User: The target is an Acinetobacter Tyr recombinase domain-containing protein: MTTVSRPKKPPPCNRRASDDEINAILEICNYADNKKISTKAQEVGWAVLFAIETAMRLGEITSMTWENVHIDAMYVHLPDTKNGLSRNIPLSEKAEHLLLKIKNRNHGNVLSISSETLSTLFRRYRNQCGIEDL
The starting design is an antibody Fv: VH: QVQLQQSGPEDVKPGASVKISCKASGYSITDPLDTWNWVKQSPGKGLEWLAHIYLSGSKDYNPSLKSRATLTVDKSSSTVYLELRSLTSEDSSVYYCARVDYDESGGAEYYWGQGTTVTVSS VL: DIVMTQTPSSLPVSLGDQASISCRSSQSLENANGRNQLEWYLQKPGQSPKLLIYKVSKRYSGVPDRFSGSGSGTDFTLKISRVEAEDLGIYYCFQRSGIPFTFGAGTKLELK

Here is the predicted structure of the unmutated complex.
């Protein structure tokens, strides 16, 4: 009789990127704090930084609208999650800065790109940096 | 320079409603994160924050309002409205609007209206 | 609600004096949303409040450098290095770290 092994699903591949890895991705995205955000690539760089600061998922970031952003109260409201409950994401000073930097890029949604586009471009840029486990 | 002009004084009866306006004039601002605040000051008393509305339309209210207030924004006229319902003598106060305009570098400009006096008396 | 306690309620001064106003919050402003969103306002009779200091210590545009703010956590201070006649009025601290945002009860800076 074979014994039942105790499977533990591997955790999602969600390690934290090093500062060097982040900077490499940002360089490919043409993202810099002193540059205006005007391209899809720059939106990807922005989204990487925002995900780091908030721990929000890719789909949550691309679905985020300006009505979700309560900057004076330092939170973002997520109205519907796949887990069935809304939640508020507290904003760090870095996350606040990111929102202020992009506030004139797009109306309605914070980002102009779809989750599919962001995922595709991020994967492409990550691979161009030689990073495979993000 | 932005200036905030509020609507004139209101004399009303208990149980009535009032709708106070606050209009920005000067440079036009369309930023979704710029914020309009309402602040109450009773005679001889301190200041109480009531609510804010973003140009995006999102809002936060002081629970002390007990759902008696509605904030709206008219983007085309750069005007925000505070409607207060079911007024009592405790609502007799000066009501200020105040606006925070953010720049992309994290700085902010602050503006205050002149105040609107609301008097609730029988 | 975060309660803001200002002391003193009245501060008599002579022109040229140094003045110090204290504001204490009932909970850490850093912990409420991860940062200190503390402001100081001056209100003169018949006028709207005017911002002096934001983010604890940053002077607003046009505010003289005789005004300085300091503090963290729950304890905050506004200092005026040399009081001038235009500085008289009621000072309020104000927190924007947690909803509802709240003011202190005010400190009246007045001549002896």
């Amino acid at each position: 009789m074979t014994t039942v092994s105790r499977p533990k699903k591997p955790p999602p591949c969600n390690r934290r990127a090093s500062d060097d890895e982040i900077n490499a991705i940002l360089e490919i995205c043409n993202y810099a704090d002193n540059k205006k955000i005007s391209t899809k690539a720059q939106e990807v760089g922005w989204a990487v930084l925002f995900a780091i600061e908030t721990a929000m998922r890719l789909g949550e970031i691309t679905s985020m609208t300006w009505e979700n952003v309560h900057i004076d109260a330092m939170y973002v409201h997520l109205p519907d999650t796949k887990n069935g409950l809304s939640r508020n994401i507290p904003l760090s000073e870095k996350a606040e800065h990111l929102l202020l930097k992009i506030k004139n890029r797009n109306h309605g949604n914070v980002l102009s790109i779809s989750s599919e586009t962001l995922s595709t471009l991020f994967r492409r840029y990550r691979n161009q940096c030689g990073i495979e486990d993000l | 320079q932005v200036q905030l002009q509020q609507s004139g004084p209101e004399d009303v009866k208990p149980g009535a409603s009032v709708k106070i306006s606050c209009k920005a004039s000067g440079y036009s601002i369309t930023d979704p994160l710029d914020t309009w605040n309402w602040v109450k000051q009773s005679p001889g008393k301190g200041l109480e924050w009531l609510a804010h509305i973003y140009l995006s339309g999102s809002k936060d209210y002081n629970p002390s309002l007990k759902s008696r207030a509605t904030l709206t924004v008219d983007k085309s006229s750069s005007t925000v409205y505070l409607e207060l319902r079911s007024l009592t003598s405790e609502d007799s106060s000066v009501y200020y609007c105040a606006r925070v305009d953010y720049d992309e570098s994290g700085g902010a400009e602050y503006y205050w209206g002149q105040g609107t006096t609301v008097t609730v008396s029988s | 609600d975060i309660v803001m306690t200002q002391t003193p309620s009245s501060l008599p001064v002579s022109l040229g004096d140094q003045a110090s106003i204290s504001c204490r919050s009932s909970q850490s402003l850093e912990n409420a949303n991860g940062r200190n969103q503390l402001e100081w306002y001056l209100q003169k009779p018949g006028q709207s409040p005017k911002l002096l200091i934001y983010k604890v210590s940053k002077r607003y545009s046009g505010v003289p450098d005789r005004f300085s703010g300091s503090g963290s956590g729950t304890d905050f201070t506004l200092k005026i290095s040399r009081v001038e006649a235009e500085d008289l009025g009621i000072y309020y601290c104000f927190q924007r770290s947690g909803i509802p945002f709240t003011f202190g009860a005010g400190t009246k800076l007045e001549l002896k």
How does it sit?

Expert: All structures and binding changes here are a model's predictions, not measurements. Numbering is sequential along each chain, with HC and LC marking the antibody's heavy and light chains.

The Fv covers two mostly helical stretches of the target, Trp66 to Tyr75 and Glu93 to Asn104. HC CDR1 lies against Trp66, Ile71 and Lys103, while HC CDR2 follows Trp66 to Asp72. HC CDR3 reaches Asp72, Leu100 and Lys103, and LC CDR3 meets Asp72 and Ala73.

User: The first round is HC Y102A + LC I99N. Tyr102 in CDR3 contacts the target's Ile71 and Leu100 and hydrogen-bonds to Asp72, while Ile99 touches Ala73. Does binding get worse or better?

Expert: Worse, the model predicts. Ala102 keeps only a backbone hydrogen bond to Lys103, and Asn99 has no lasting contact. Either loss could be responsible. The starting design remains the current lead.

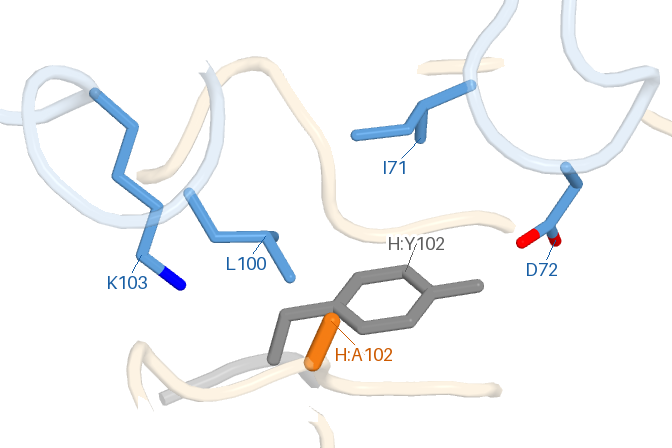
HC Y102A by target Ile71, Asp72, Leu100 and Lys103, with the old side chain gray, the new one orange and the target blue. Here and below, any dashes link polar atoms that lie close in one sampled model; the discussion ignores those that don't recur across predictions.

User: In HC CDR1, Asp31 forms a salt bridge with the target's Lys103, and Leu33 nestles among Trp66, Val69, Ile71 and Lys103. Is HC D31N + L33E bad news for binding?

Expert: Yes, very bad news in the prediction, with no reliable placement of the antibody. A carboxylate probably suits that hydrophobic patch poorly, though Asp31's charge is lost too.

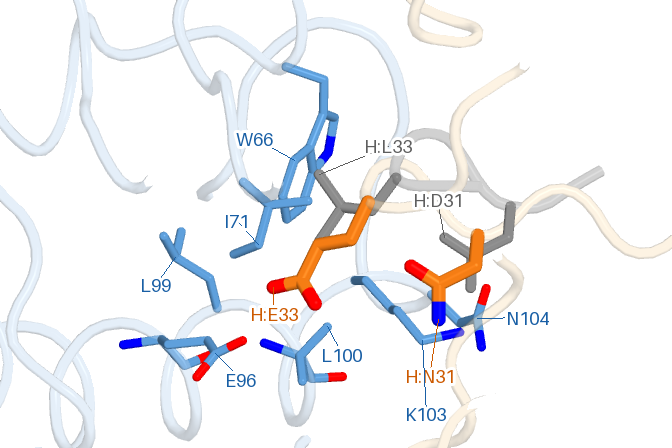
HC D31N + L33E, overlaid on the earlier pose near target Trp66, Ile71 and Lys103.

User: With LC I99L, where the CDR3 isoleucine touches the target's Ala73, is the complex more or less stable?

Expert: About equally stable, as modelled. Leucine makes the same contact, so the branching seems unimportant. The lead keeps isoleucine.

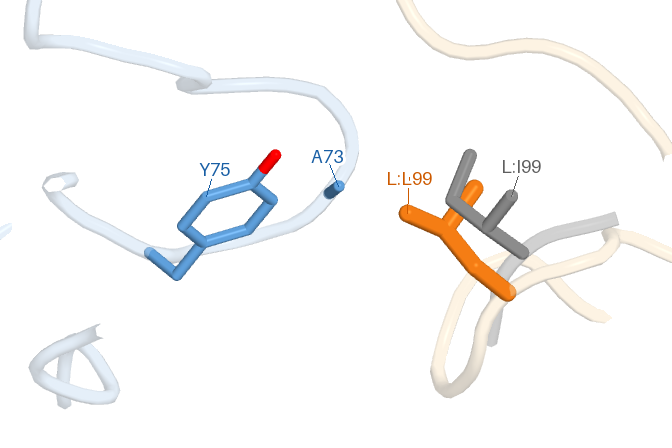
LC I99L beside target Ala73 and Tyr75.

User: HC L33Q changes only the leucine against the target's Trp66, Val69 and Ile71. Is this a stronger binder than the current lead, or a weaker one?

Expert: A much weaker one, by prediction, and its position is uncertain. Even an uncharged polar residue is costly here, suggesting that the patch needs a hydrophobic partner.

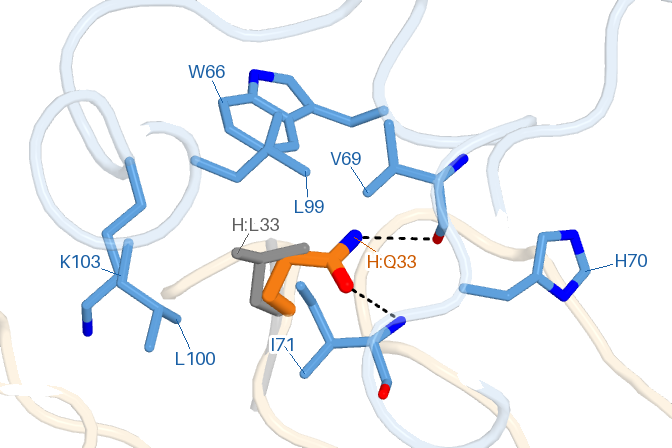
HC L33Q amid target Trp66, Val69, Ile71 and Lys103.

User: HC D31Y + Y102E replaces the aspartate paired with the target's Lys103 and the tyrosine bonded to its Asp72. Does the antibody bind better or worse?

Expert: Far worse, the model expects, and no convincing complex emerges. Glu102 may be repelled by the target's Asp72 and Glu96, though Tyr31 could contribute.

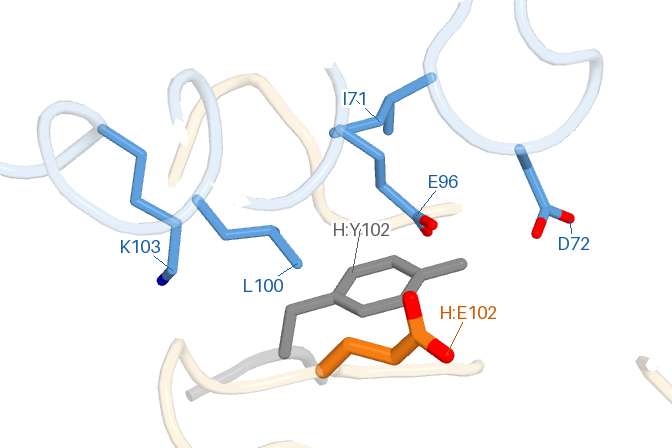
HC Y102E near target Asp72, Glu96 and Leu100.

User: LC Arg96 in CDR3 makes a salt bridge with the target's Asp72. Is LC R96N enhancing, neutral or detrimental for affinity?

Expert: Strongly detrimental in the prediction, leaving no dependable binding arrangement. Asparagine is shorter and neutral, so this single substitution points to the charge pair as an anchor.

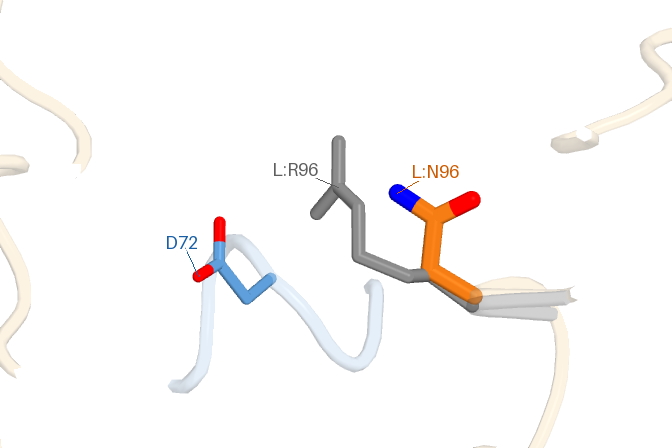
LC R96N, overlaid on the earlier pose beside target Asp72.

User: HC Tyr54 in CDR2 lies along the target's His70 to Asp72, hydrogen-bonding to the backbone of Ile71 and Asp72. Does HC D31P + Y54F, which also replaces Lys103's partner, make binding worse or better?

Expert: Much worse, most likely, as the model cannot place it with confidence. Phenylalanine lacks the hydroxyl for those bonds, but proline might also distort CDR1.

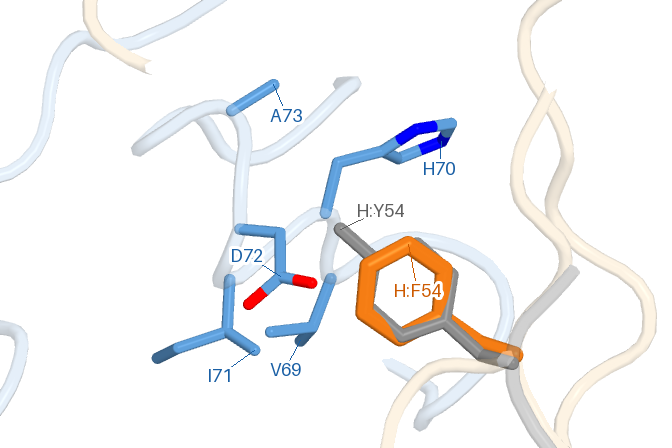
HC Y54F, overlaid on the earlier pose along target His70, Ile71 and Asp72.

User: HC Ser58 in CDR2 rests against the target's Glu67 and His70, while HC Asp103 in CDR3 grazes Leu100 and Lys103. Is HC S58D + D103S bad news?

Expert: Yes, predicted binding falls sharply, and the docking is unresolved. A negative charge beside Glu67 is a plausible cause, although the substitutions cannot be separated.

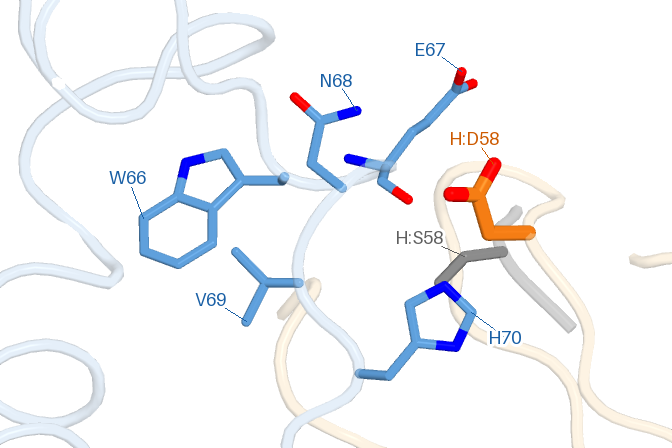
HC S58D, overlaid on the earlier pose near target Glu67 and His70.

User: HC G106K + LC R96F alters a CDR3 glycine that brushes the target's Leu100 and the arginine paired with Asp72. Is the complex more or less stable?

Expert: Far less stable, as computed, with no trustworthy orientation. Losing Arg96 could be enough, judging by round six, so Lys106's effect is unknown.

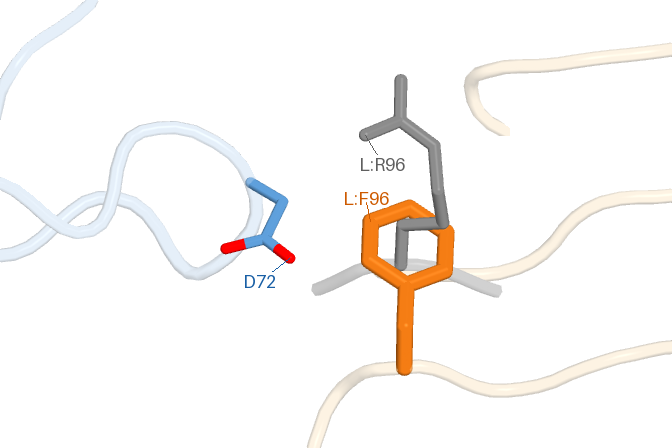
LC R96F beside target Asp72.

User: HC Asp31 pairs with the target's Lys103, and neighboring Pro32 touches Trp66. Is HC D31G + P32V a stronger or weaker binder?

Expert: Neither; it is predicted to bind equivalently, so the lead stays. Val32 still touches Trp66, while Gly31 has no persistent contact. The salt bridge looks dispensable, at least alongside valine, which shifts suspicion in rounds two, five and seven toward the accompanying substitutions.

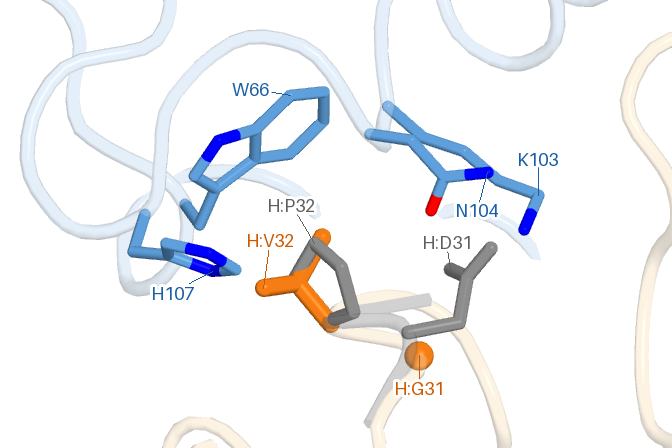
HC D31G + P32V near target Trp66 and Lys103.

User: Does the antibody bind better or worse after HC S58G, which removes the side chain against the target's Glu67 and His70?

Expert: Better, in the prediction, and this becomes the current lead. Gly58 only skims those residues, and HC Ser56 loses its contact with Glu67. Fewer contacts do not explain a gain; perhaps glycine relieves crowding or lets the loop turn more easily.

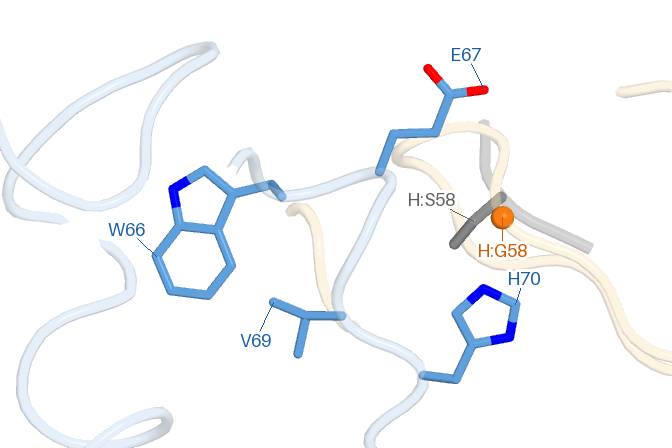
HC S58G near target Glu67 and His70.

User: HC Asp34 in CDR1 has no consistent target contact, and LC Ile99 touches Ala73. Is HC D34S + LC I99L enhancing, neutral or detrimental?

Expert: Enhancing, as modelled, and both join Gly58 in the current lead. Ser34 likewise makes no regular contact, and Leu99 still meets Ala73. LC I99L alone is neutral in the starting design, which tentatively points to Ser34, but the contacts offer no explanation.

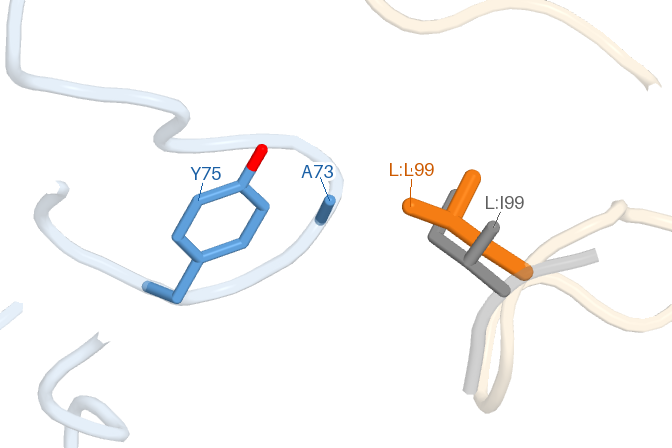
LC I99L next to target Ala73 and Tyr75.

User: HC Thr35 in CDR1 sits against the target's Asp72. Does binding get worse or better with HC T35I?

Expert: Far worse, by prediction. Ile35 still touches Asp72, but the antibody shifts, and HC Tyr54 loses both its contact with Asp72 and a hydrogen bond it makes to Ala73's backbone in the lead. A bulkier, nonpolar group probably fits badly beside that carboxylate.

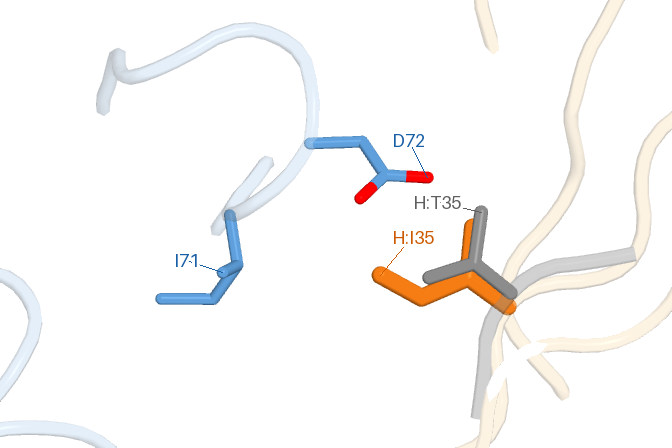
HC T35I by target Ile71 and Asp72.

User: In the current lead, HC Pro32 touches the target's Trp66 and Lys103, and LC Arg96 still pairs with Asp72. Is HC P32Y + LC R96Y bad news?

Expert: Yes, the computed loss is large, and no credible bound structure appears. Tyrosine cannot supply Arg96's charge, consistent with the other replacements there. Tyr32 cannot be judged separately.

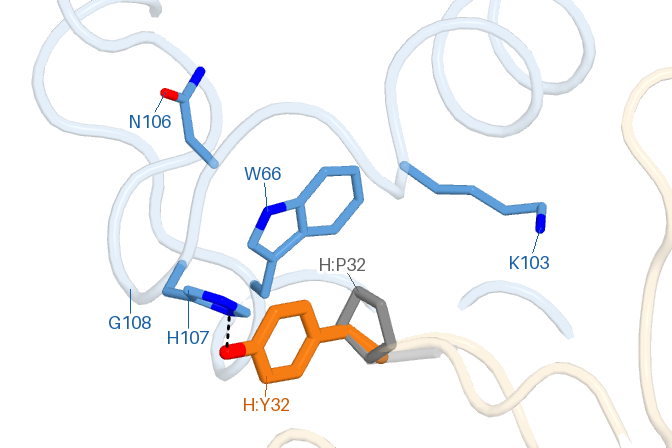
HC P32Y near target Trp66, Lys103 and His107.

User: HC Tyr102 now hydrogen-bonds to the target's Asp72, leans on Leu100 and bonds through its backbone to Lys103. With HC Y102R, is the complex more or less stable?

Expert: More stable, the model predicts, so it is carried forward. Arg102 keeps the Leu100 and Lys103 contacts and forms salt bridges with Asp72 and Glu96, although HC Tyr54 loses its Ile71 packing and Ala73 bond. A long, positive side chain seems to suit this acidic spot, which also fits the losses in variants carrying alanine or glutamate.

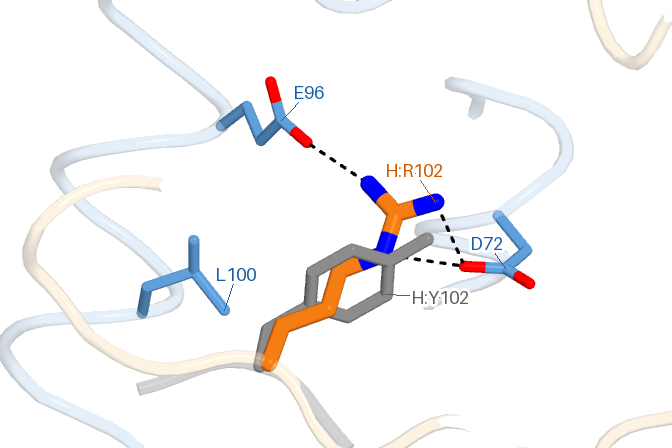
HC Y102R with target Asp72, Glu96 and Leu100.

User: Which design is best overall?

Expert: The one carrying HC D34S + S58G + Y102R + LC I99L, predicted to bind far better than the start through a confidently modelled interface: VH: QVQLQQSGPEDVKPGASVKISCKASGYSITDPLSTWNWVKQSPGKGLEWLAHIYLSGGKDYNPSLKSRATLTVDKSSSTVYLELRSLTSEDSSVYYCARVDRDESGGAEYYWGQGTTVTVSS VL: DIVMTQTPSSLPVSLGDQASISCRSSQSLENANGRNQLEWYLQKPGQSPKLLIYKVSKRYSGVPDRFSGSGSGTDFTLKISRVEAEDLGIYYCFQRSGLPFTFGAGTKLELK

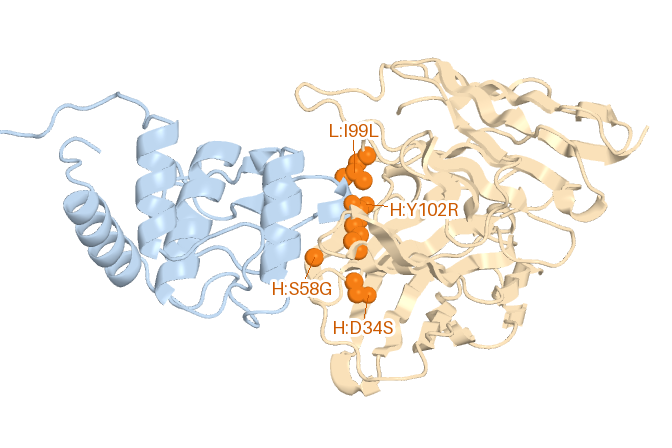
The whole final complex, with the target pale blue, the antibody pale orange and side chains differing from the start as orange spheres.

User: What does this target want from a binder?

Expert: The predictions favor positive charge around the target's Asp72, supplied by LC Arg96 and by HC Arg102, which also reaches Glu96. They favor a hydrophobic residue, HC Leu33, against Trp66, Val69 and Ile71. HC Tyr54 bonds to the target's backbone and looks worth keeping, though it is never changed alone. Small residues suit the contacts nearby: threonine at HC 35 and glycine at HC 58. Serine at HC 34 may help indirectly, while LC 99 takes leucine or isoleucine, and HC 31 and 32 allow some variation.

They disfavor polar residues at HC 33, hydrophobic bulk at HC 35 and removing LC Arg96. Less certainly, they argue against acidic side chains facing the target's Glu67, Asp72 or Glu96.